User: The target is a DUF7455 domain-containing protein from Actinomycetota.

Target sequence: MSSQITMEQTPLNSLDRCDRCGAQAYVRAILVSGGQLLFCSHHAKSYAEGLKPVAAVIQDETQKLANQAAN

Starting nanobody, numbered sequentially: QVQLVESGGGVVQTGDSLMLSCTVSGHVSSSDYIGWFRQTPRKQREFVAAINQLLRLEIYGNSVKGRFTVSRDNAKNMVYLRMNSLKPEDTAVYFCAVRNPRFPRSRRPESYAYWGQGTQVTVSS

Here is the predicted structure of the unmutated complex.
């Protein structure tokens, strides 16, 4: 049950880059196949529909962007 | 478990176009990246391009963006690299590779587990 919840509970940081554009990633999609895709907030929205049927976990840290803008 | 064979390399002149093919044998999920890397005589392995079929994500290195196009034909289990406006600086051995799904950084050669033997591209001035 819980041994396969997520491989990644580590927060995303500046070394994690969006697959599409190379900007800092704020979303990690862990696919049912076991692979990972990383997206910035913009491209996470662009690929959201395509991810729905294949993502096992969506780790969404885009709230960090709202917090950064407030600070 | 996965075998990759590149083809289509050769000697061309500056400004020419060339298309490389990568034949993929074995199981590769549509969610995995298949990438192209190149290595010069100084043994730098540089990211060129990668494609993820599930989302049709095409990723390019800065030095080739706008000139190279990566594509994938799942029915034939083939990946292509179309290289336009070739320059002498593009001279290298070109490798195709499949990303290890455990490693998310698709532009890094360390994230790739299966590699082809490479095909030489030489661009004369």
């Amino acid at each position: 049950m819980s041994s396969q919840i997520t491989m990644e509970q580590t927060p995303l940081n500046s070394l994690d880059r969006c697959d599409r554009c190379g900007a800092q990633a704020y979303v990690r999609a862990i696919l049912v196949s076991g692979g990972q895709l990383l997206f910035c907030s913009h491209h996470a929205k662009s690929y959201a529909e395509g991810l729905k049927p294949v993502a096992a976990v969506i780790q969404d840290e885009t709230q960090k962007l709202a917090n950064q803008a407030a600070n | 478990q996965v075998q990759l064979v590149e083809s289509g390399g050769g000697v061309v002149q500056t400004g020419d176009s060339l298309m490389l093919s990568c034949t993929v044998s074995g199981h590769v999920s549509s969610s995995d990246y298949i990438g192209w890397f190149r290595q010069t005589p100084r043994k730098q392995r540089e990211f060129v391009a990668a494609i993820n079929q599930l989302l049709r994500l095409e990723i390019y290195g800065n030095s080739v963006k706008g000139r190279f196009t990566v594509s994938r034909d799942n029915a034939k289990n083939m990946v292509y690299l179309r290289m336009n406006s070739l320059k002498p600086e593009d001279t290298a051995v070109y490798f195709c590779a499949v990303r290890n799904p455990r490693f998310p950084r698709s532009r890094r050669p360390e994230s790739y587990a299966y590699w082809g033997q490479g095909t030489q591209v030489t661009v004369s001035s």

Expert: All structures and binding effects discussed here are computed predictions, not experimental findings.

User: The first variant combines Y33W in CDR1 with S106I in CDR3. The starting design has no reliable placement on the target, so neither old residue has known contacts. Is the pair likely to strengthen binding?

Expert: No, it probably weakens it. Both side chains become larger and more hydrophobic, but the nanobody still finds no clear position, so contacts cannot explain the loss. The starting design remains the incumbent.

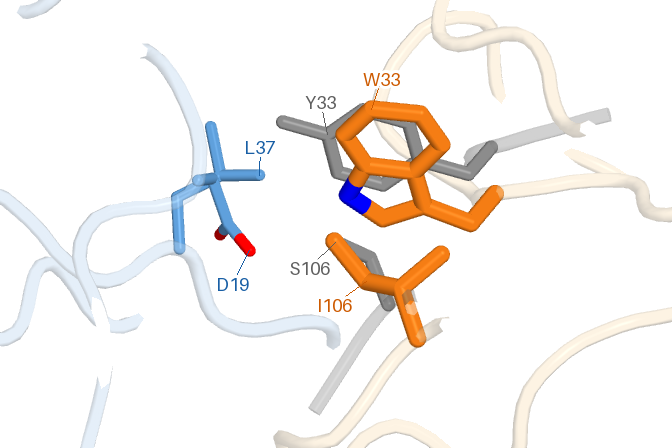
Y33W and S106I near target D19 and L37, with old side chains gray, new ones orange and target residues blue. Each close-up shows one of several predicted models, with close polar atoms joined by dashes; the text goes by what most predictions agree on, which may be fewer bonds.

User: S30N changes a CDR1 serine, also without known partners. In the model, does it tighten or loosen the complex?

Expert: Neither; predicted binding is about the same. Exchanging one small polar residue for another leaves the placement unresolved, and the incumbent stays.

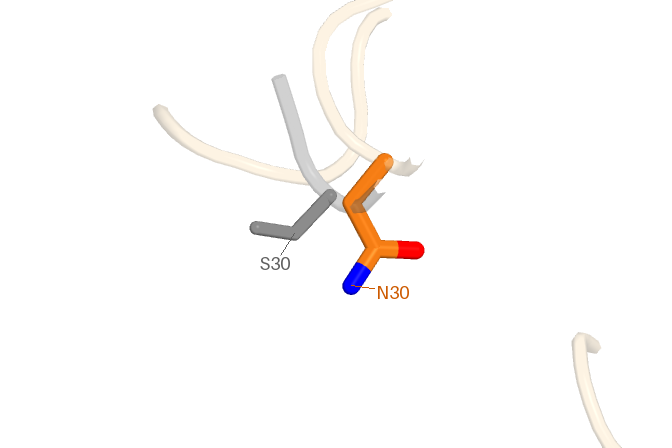
S30N, with no target residue near enough to draw.

User: Rate L55V, at a CDR2 leucine with no assignable contacts, as positive, negative or null for predicted affinity.

Expert: Null, most likely. The shorter side chain is not kept. With no dependable complex before or after, this says little about what the position prefers.

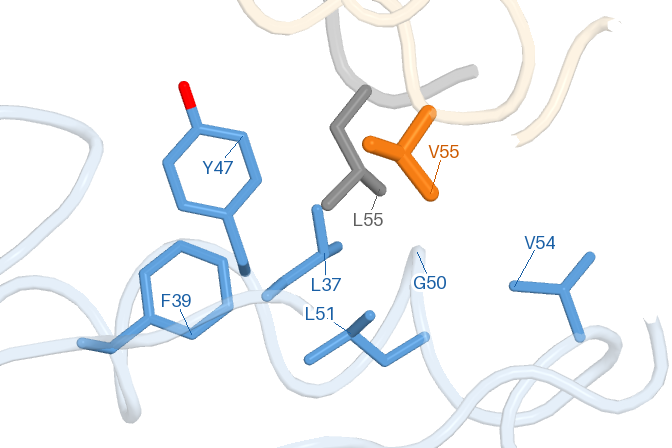
L55V beside target L37, F39, Y47, G50, L51 and V54.

User: Are N52E in CDR2 and P104S in CDR3, again at residues without known partners, likely to strengthen binding?

Expert: Yes, and by a large predicted margin. A defined complex appears, and this variant becomes the incumbent. Binder E52 rests against target L37, while binder S104 hydrogen-bonds to target R28 and lies against Q36 and L38, all strand residues. Serine offers a hydroxyl and backbone freedom that proline lacks, which may help, but the two replacements share the credit.

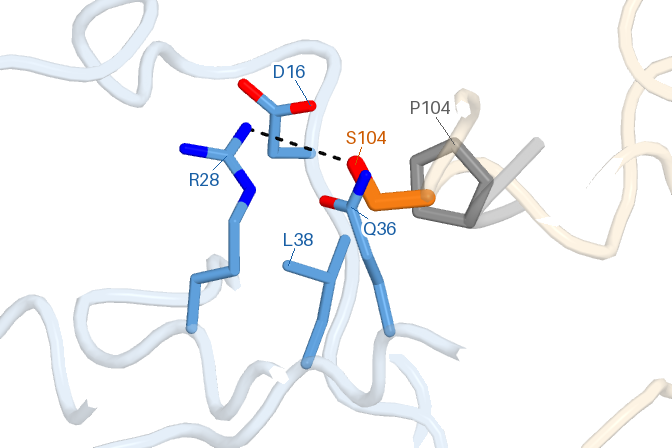
P104S with target D16, R28, Q36 and L38.

User: Next come R102K and S104P in CDR3. The backbone of binder R102 hydrogen-bonds to target Q36, and S104 has the contacts just described. Does the modelled complex tighten or loosen?

Expert: It loosens, so the incumbent stands. K102 only grazes target Q36, and P104 still meets Q36 and L38 but cannot bond to R28. Binder S106 gains a hydrogen bond to target D19, apparently too little to offset the two lost. Either replacement could be responsible.

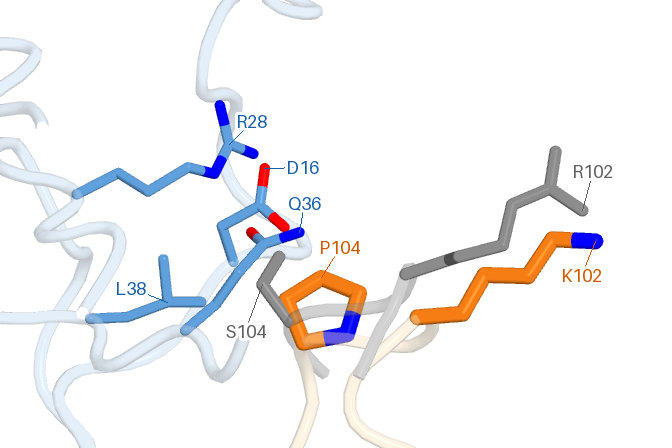
S104P and R102K with target D16, R28, Q36 and L38.

User: Rate R99L with S104N for predicted affinity. In CDR3, R99 hydrogen-bonds to the backbone of target Q36, and S104 to target R28.

Expert: Strongly negative, most likely. The nanobody loses its defined placement, and both are discarded. Leucine's side chain cannot donate a hydrogen bond, and asparagine may fit poorly in serine's space, though the effects cannot be separated.

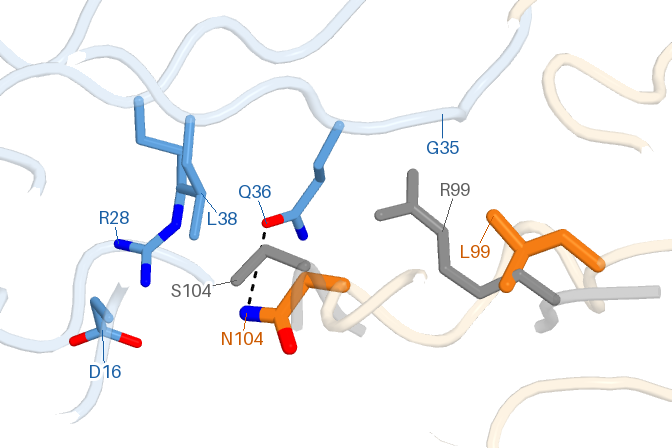
S104N and R99L with target D16, R28, G35, Q36 and L38.

User: Binder P101, also in CDR3, makes a backbone hydrogen bond to target Q36. Is P101G likely to strengthen binding?

Expert: No, it probably weakens it, and proline stays. G101 merely brushes target G34, G35 and Q36, and the bond is gone. Binder L54 picks up target L31 and binder S106 bonds to target D19, without making up the difference. Proline's rigidity plausibly holds the loop in shape against the strand.

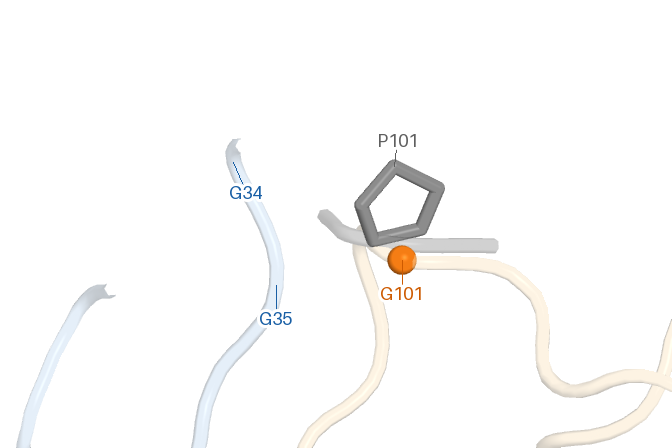
P101G beside target G34 and G35.

User: Binder E52 touches target L37, and binder S104 touches target R28, Q36 and L38. Do E52M and S104K tighten or loosen the modelled complex?

Expert: They loosen it and are dropped. M52 still meets target L37. K104 keeps Q36 and L38 and forms a salt bridge with target D16, but also puts positive charge near target R28.

Elsewhere, binder L55 and L57 leave target L37, and P101 loses its bond to Q36. Binder L55, E58 and S106 gain contacts with target G50, R20 and D19, respectively. Repulsion and the disturbed packing may outweigh these gains.

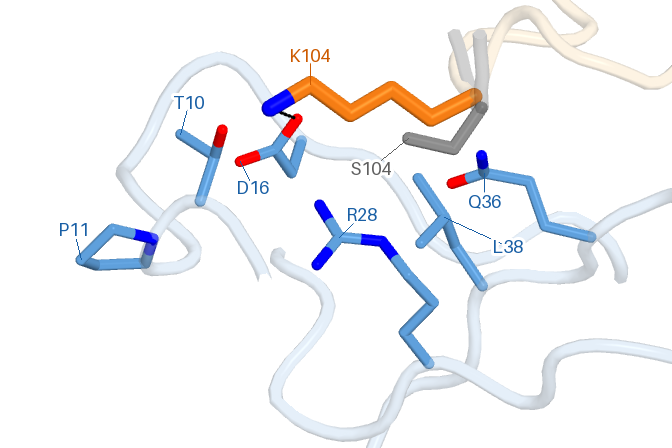
S104K with target T10, P11, D16, R28, Q36 and L38.

User: In CDR2, E58 skims target D19 and I59 rests against it. How do E58H and I59H rate for predicted affinity?

Expert: Very negative, most likely, so the incumbent holds. No reliable complex remains. Two rings might be hard to accommodate beside this target loop, but there are no new contacts to confirm that.

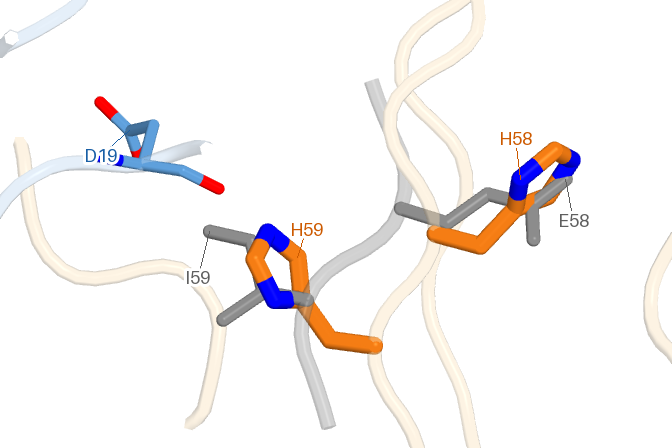
I59H and E58H near target D19.

User: Binder L54 in CDR2 touches the target's V54. Is L54V likely to strengthen binding?

Expert: Yes, likely, and it joins the incumbent. The binder's new valine keeps the target's V54 and adds target L31. A compact, branched side chain seems to fit better between these two hydrophobic residues.

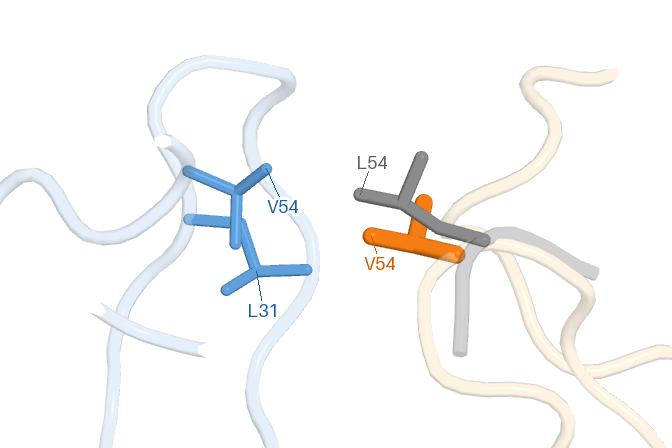
Binder L54V with target L31 and V54.

User: R102F changes the CDR3 arginine whose backbone bonds to target Q36. Does the modelled complex tighten or loosen?

Expert: It loosens, and arginine stays. F102 hardly reaches target Q36, and the bond disappears, as it does in the lysine variant. Since lysine is also positive, charge alone seems insufficient; arginine's side chain may help position the backbone.

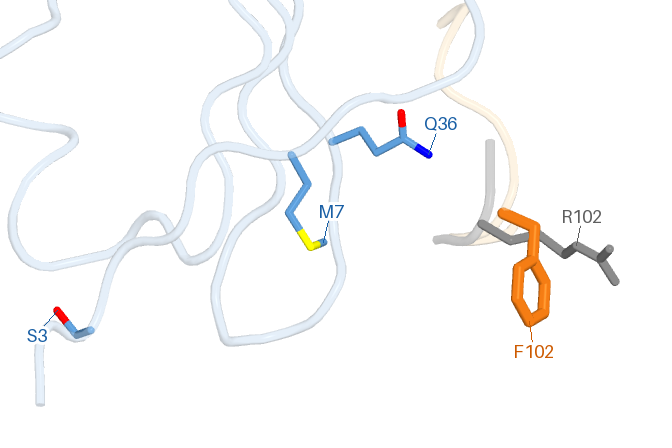
R102F with target S3, M7 and Q36.

User: Rate S31A with R107T for predicted affinity. In CDR1, S31 hydrogen-bonds to target S33 and the backbone of G35. In CDR3, R107 bonds to the backbone of target C18.

Expert: Heavily negative, most likely, and neither is kept. Neither new residue holds a lasting contact, and binder P101 loses its bond to target Q36, while binder D32 comes to touch target G35. Removing polar contacts from two loops at once may be the cause, with each one's share unknown.

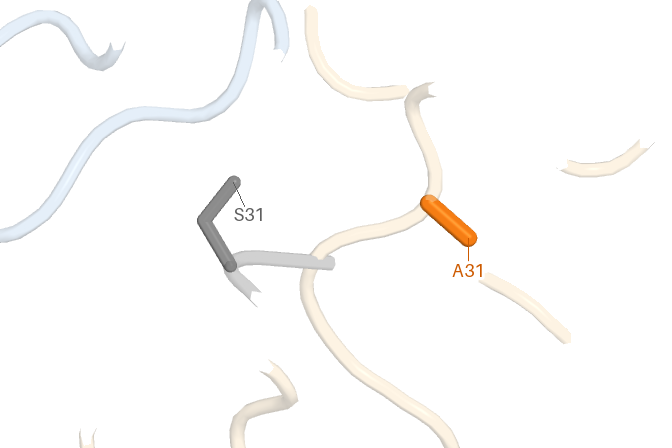
S31A, with the old binder overlaid on the new pose and no target residue near enough to draw.

User: R105 in CDR3 lies against target L15 and forms a salt bridge with target D16. Is R105S likely to strengthen binding?

Expert: No, it probably weakens it greatly, so R105 stays. Serine keeps no stable contact, and binder R107 also loses its bond to target C18. Arginine appears to anchor CDR3 to this target loop, using its long chain for the leucine and its charged tip for the aspartate.

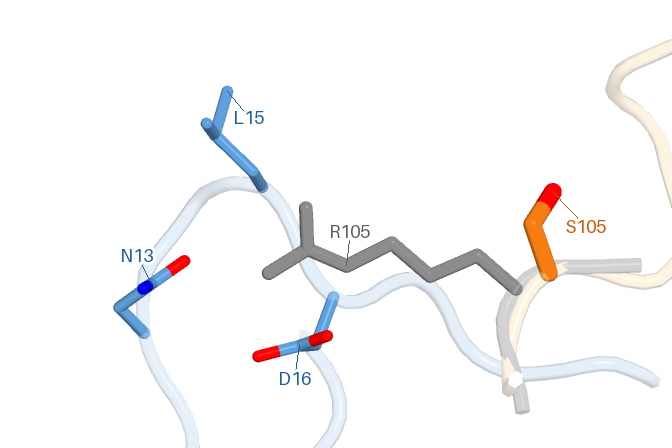
R105S with target N13, L15 and D16.

User: Binder Y33 hydrogen-bonds to target D19 and presses against both D19 and L37, while binder I59 also touches D19. Do Y33R and I59R tighten or loosen the modelled complex?

Expert: They loosen it severely, leaving no trustworthy placement, and the incumbent is unchanged. Arginines might seem suited to an aspartate, but target R20 is next door and the tyrosine ring is lost. Either could matter.

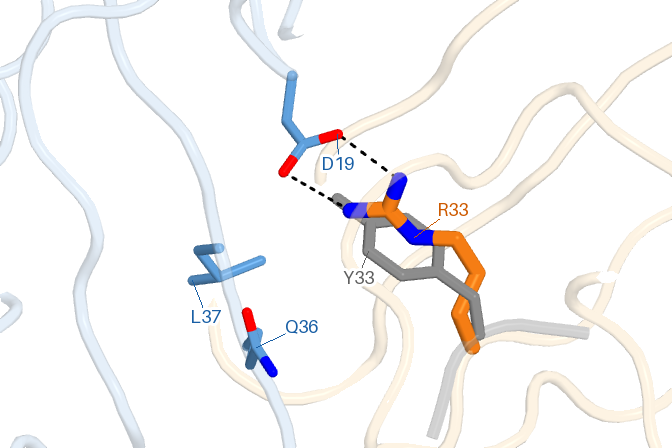
Y33R with target D19, Q36 and L37.

User: Rate Y33W alone for predicted affinity, replacing that same tyrosine between target D19 and L37.

Expert: Sharply negative, most likely, and tyrosine is retained. The defined complex again disappears, this time from a single replacement. Tryptophan is aromatic too, but bulkier and without a hydroxyl, which suggests the site depends on tyrosine's size and its bond to target D19.

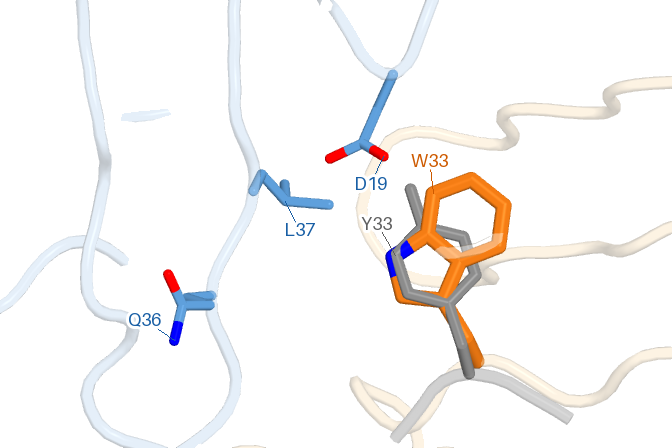
Y33W with target D19, Q36 and L37.

User: Binder S30 has no lasting partner, and binder I59 rests on target D19. Are S30N and I59G likely to strengthen binding?

Expert: Yes, likely, and this variant becomes the incumbent. N30 stays free of the target, and G59 just grazes target D19 and R20. Binder L57 now meets target R20, and the backbone of binder E58 bonds to it. Binder S31 and R107 lose their hydrogen bonds, so those seem dispensable here.

Removing isoleucine's bulk may let CDR2 settle closer. Still, I59G is not isolated, since the earlier neutral result for S30N comes from a design without a defined complex.

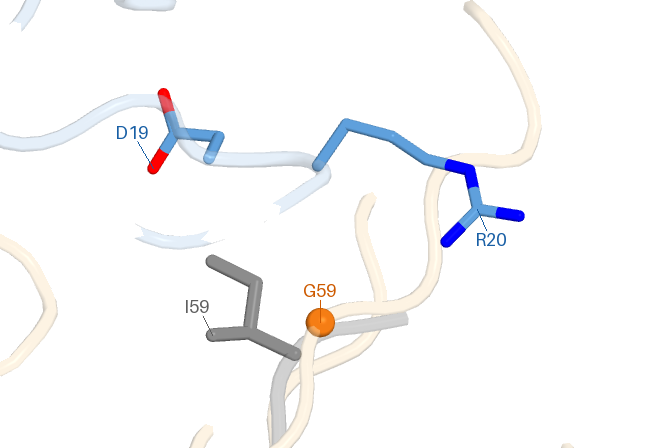
I59G beside target D19 and R20.

User: S106 in CDR3 hydrogen-bonds to target D19. Does S106D tighten or loosen the modelled complex?

Expert: It loosens it drastically and is discarded. The nanobody no longer has a credible position. The likely reason is that a hydrogen-bond donor gives way to a negative charge facing another aspartate.

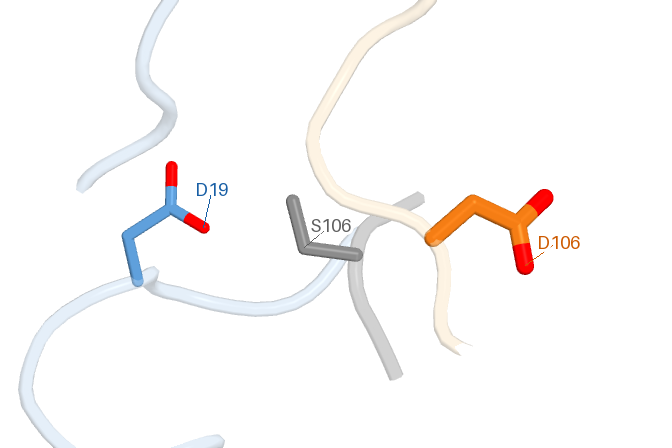
S106D beside target D19.

User: Rate D32G with R107E for predicted affinity. D32 in CDR1 lightly touches target S33, and binder R107 lies against target R17.

Expert: Deeply negative, most likely; the placement is lost and the incumbent stays. Glutamate could in principle pair with target R17, but that loop also carries D16 and D19, which may repel it. Glycine could equally unsettle CDR1, so the cause is unresolved.

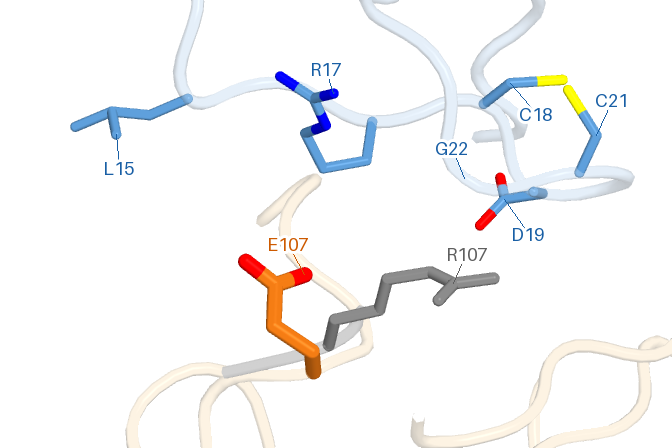
R107E with target L15, R17, C18, D19, C21 and G22.

User: Which design is best overall, and what does this target want from a binder?

Expert: The best carries S30N, N52E, L54V, I59G and P104S. It is predicted to bind far better than the start, though its modelled interface is only moderately confident.

Final sequence: QVQLVESGGGVVQTGDSLMLSCTVSGHVSNSDYIGWFRQTPRKQREFVAAIEQVLRLEGYGNSVKGRFTVSRDNAKNMVYLRMNSLKPEDTAVYFCAVRNPRFSRSRRPESYAYWGQGTQVTVSS

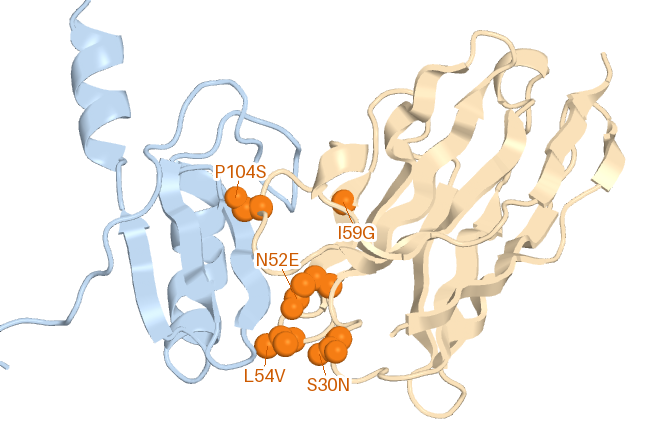
The whole final complex, with the target pale blue, the binder pale orange and side chains that differ from the start as orange spheres.

At the target loop from L15 to R20, the predictions favor hydrogen-bond donors and well-placed positive charge. Binder R105 pairs with target D16, while binder Y33 and S106 bond to target D19. Binder R107 lies against target R17, and the backbone of binder E58 bonds to target R20, with glycine favored next door at 59 in combination with N30.

Along the target strand, they favor R99 and R102, both bonded to target Q36, a rigid P101, and a small serine at 104 against target Q36 and L38.

On the hydrophobic surface, they favor aliphatic CDR2 side chains. Binder V54 meets target L31 and V54, binder L55 covers target L37 and the helix residues Y47, G50 and L51, and binder L57 reaches target L37, F39 and Y47. Binder E52 also touches target L37.

The predictions argue against tryptophan at binder position 33, negative charge at 106, glycine at 101, phenylalanine at 102 and a short side chain at 105. Less certainly, because the evidence comes from paired replacements, they also disfavor lysine at 104 and histidine or arginine at 59.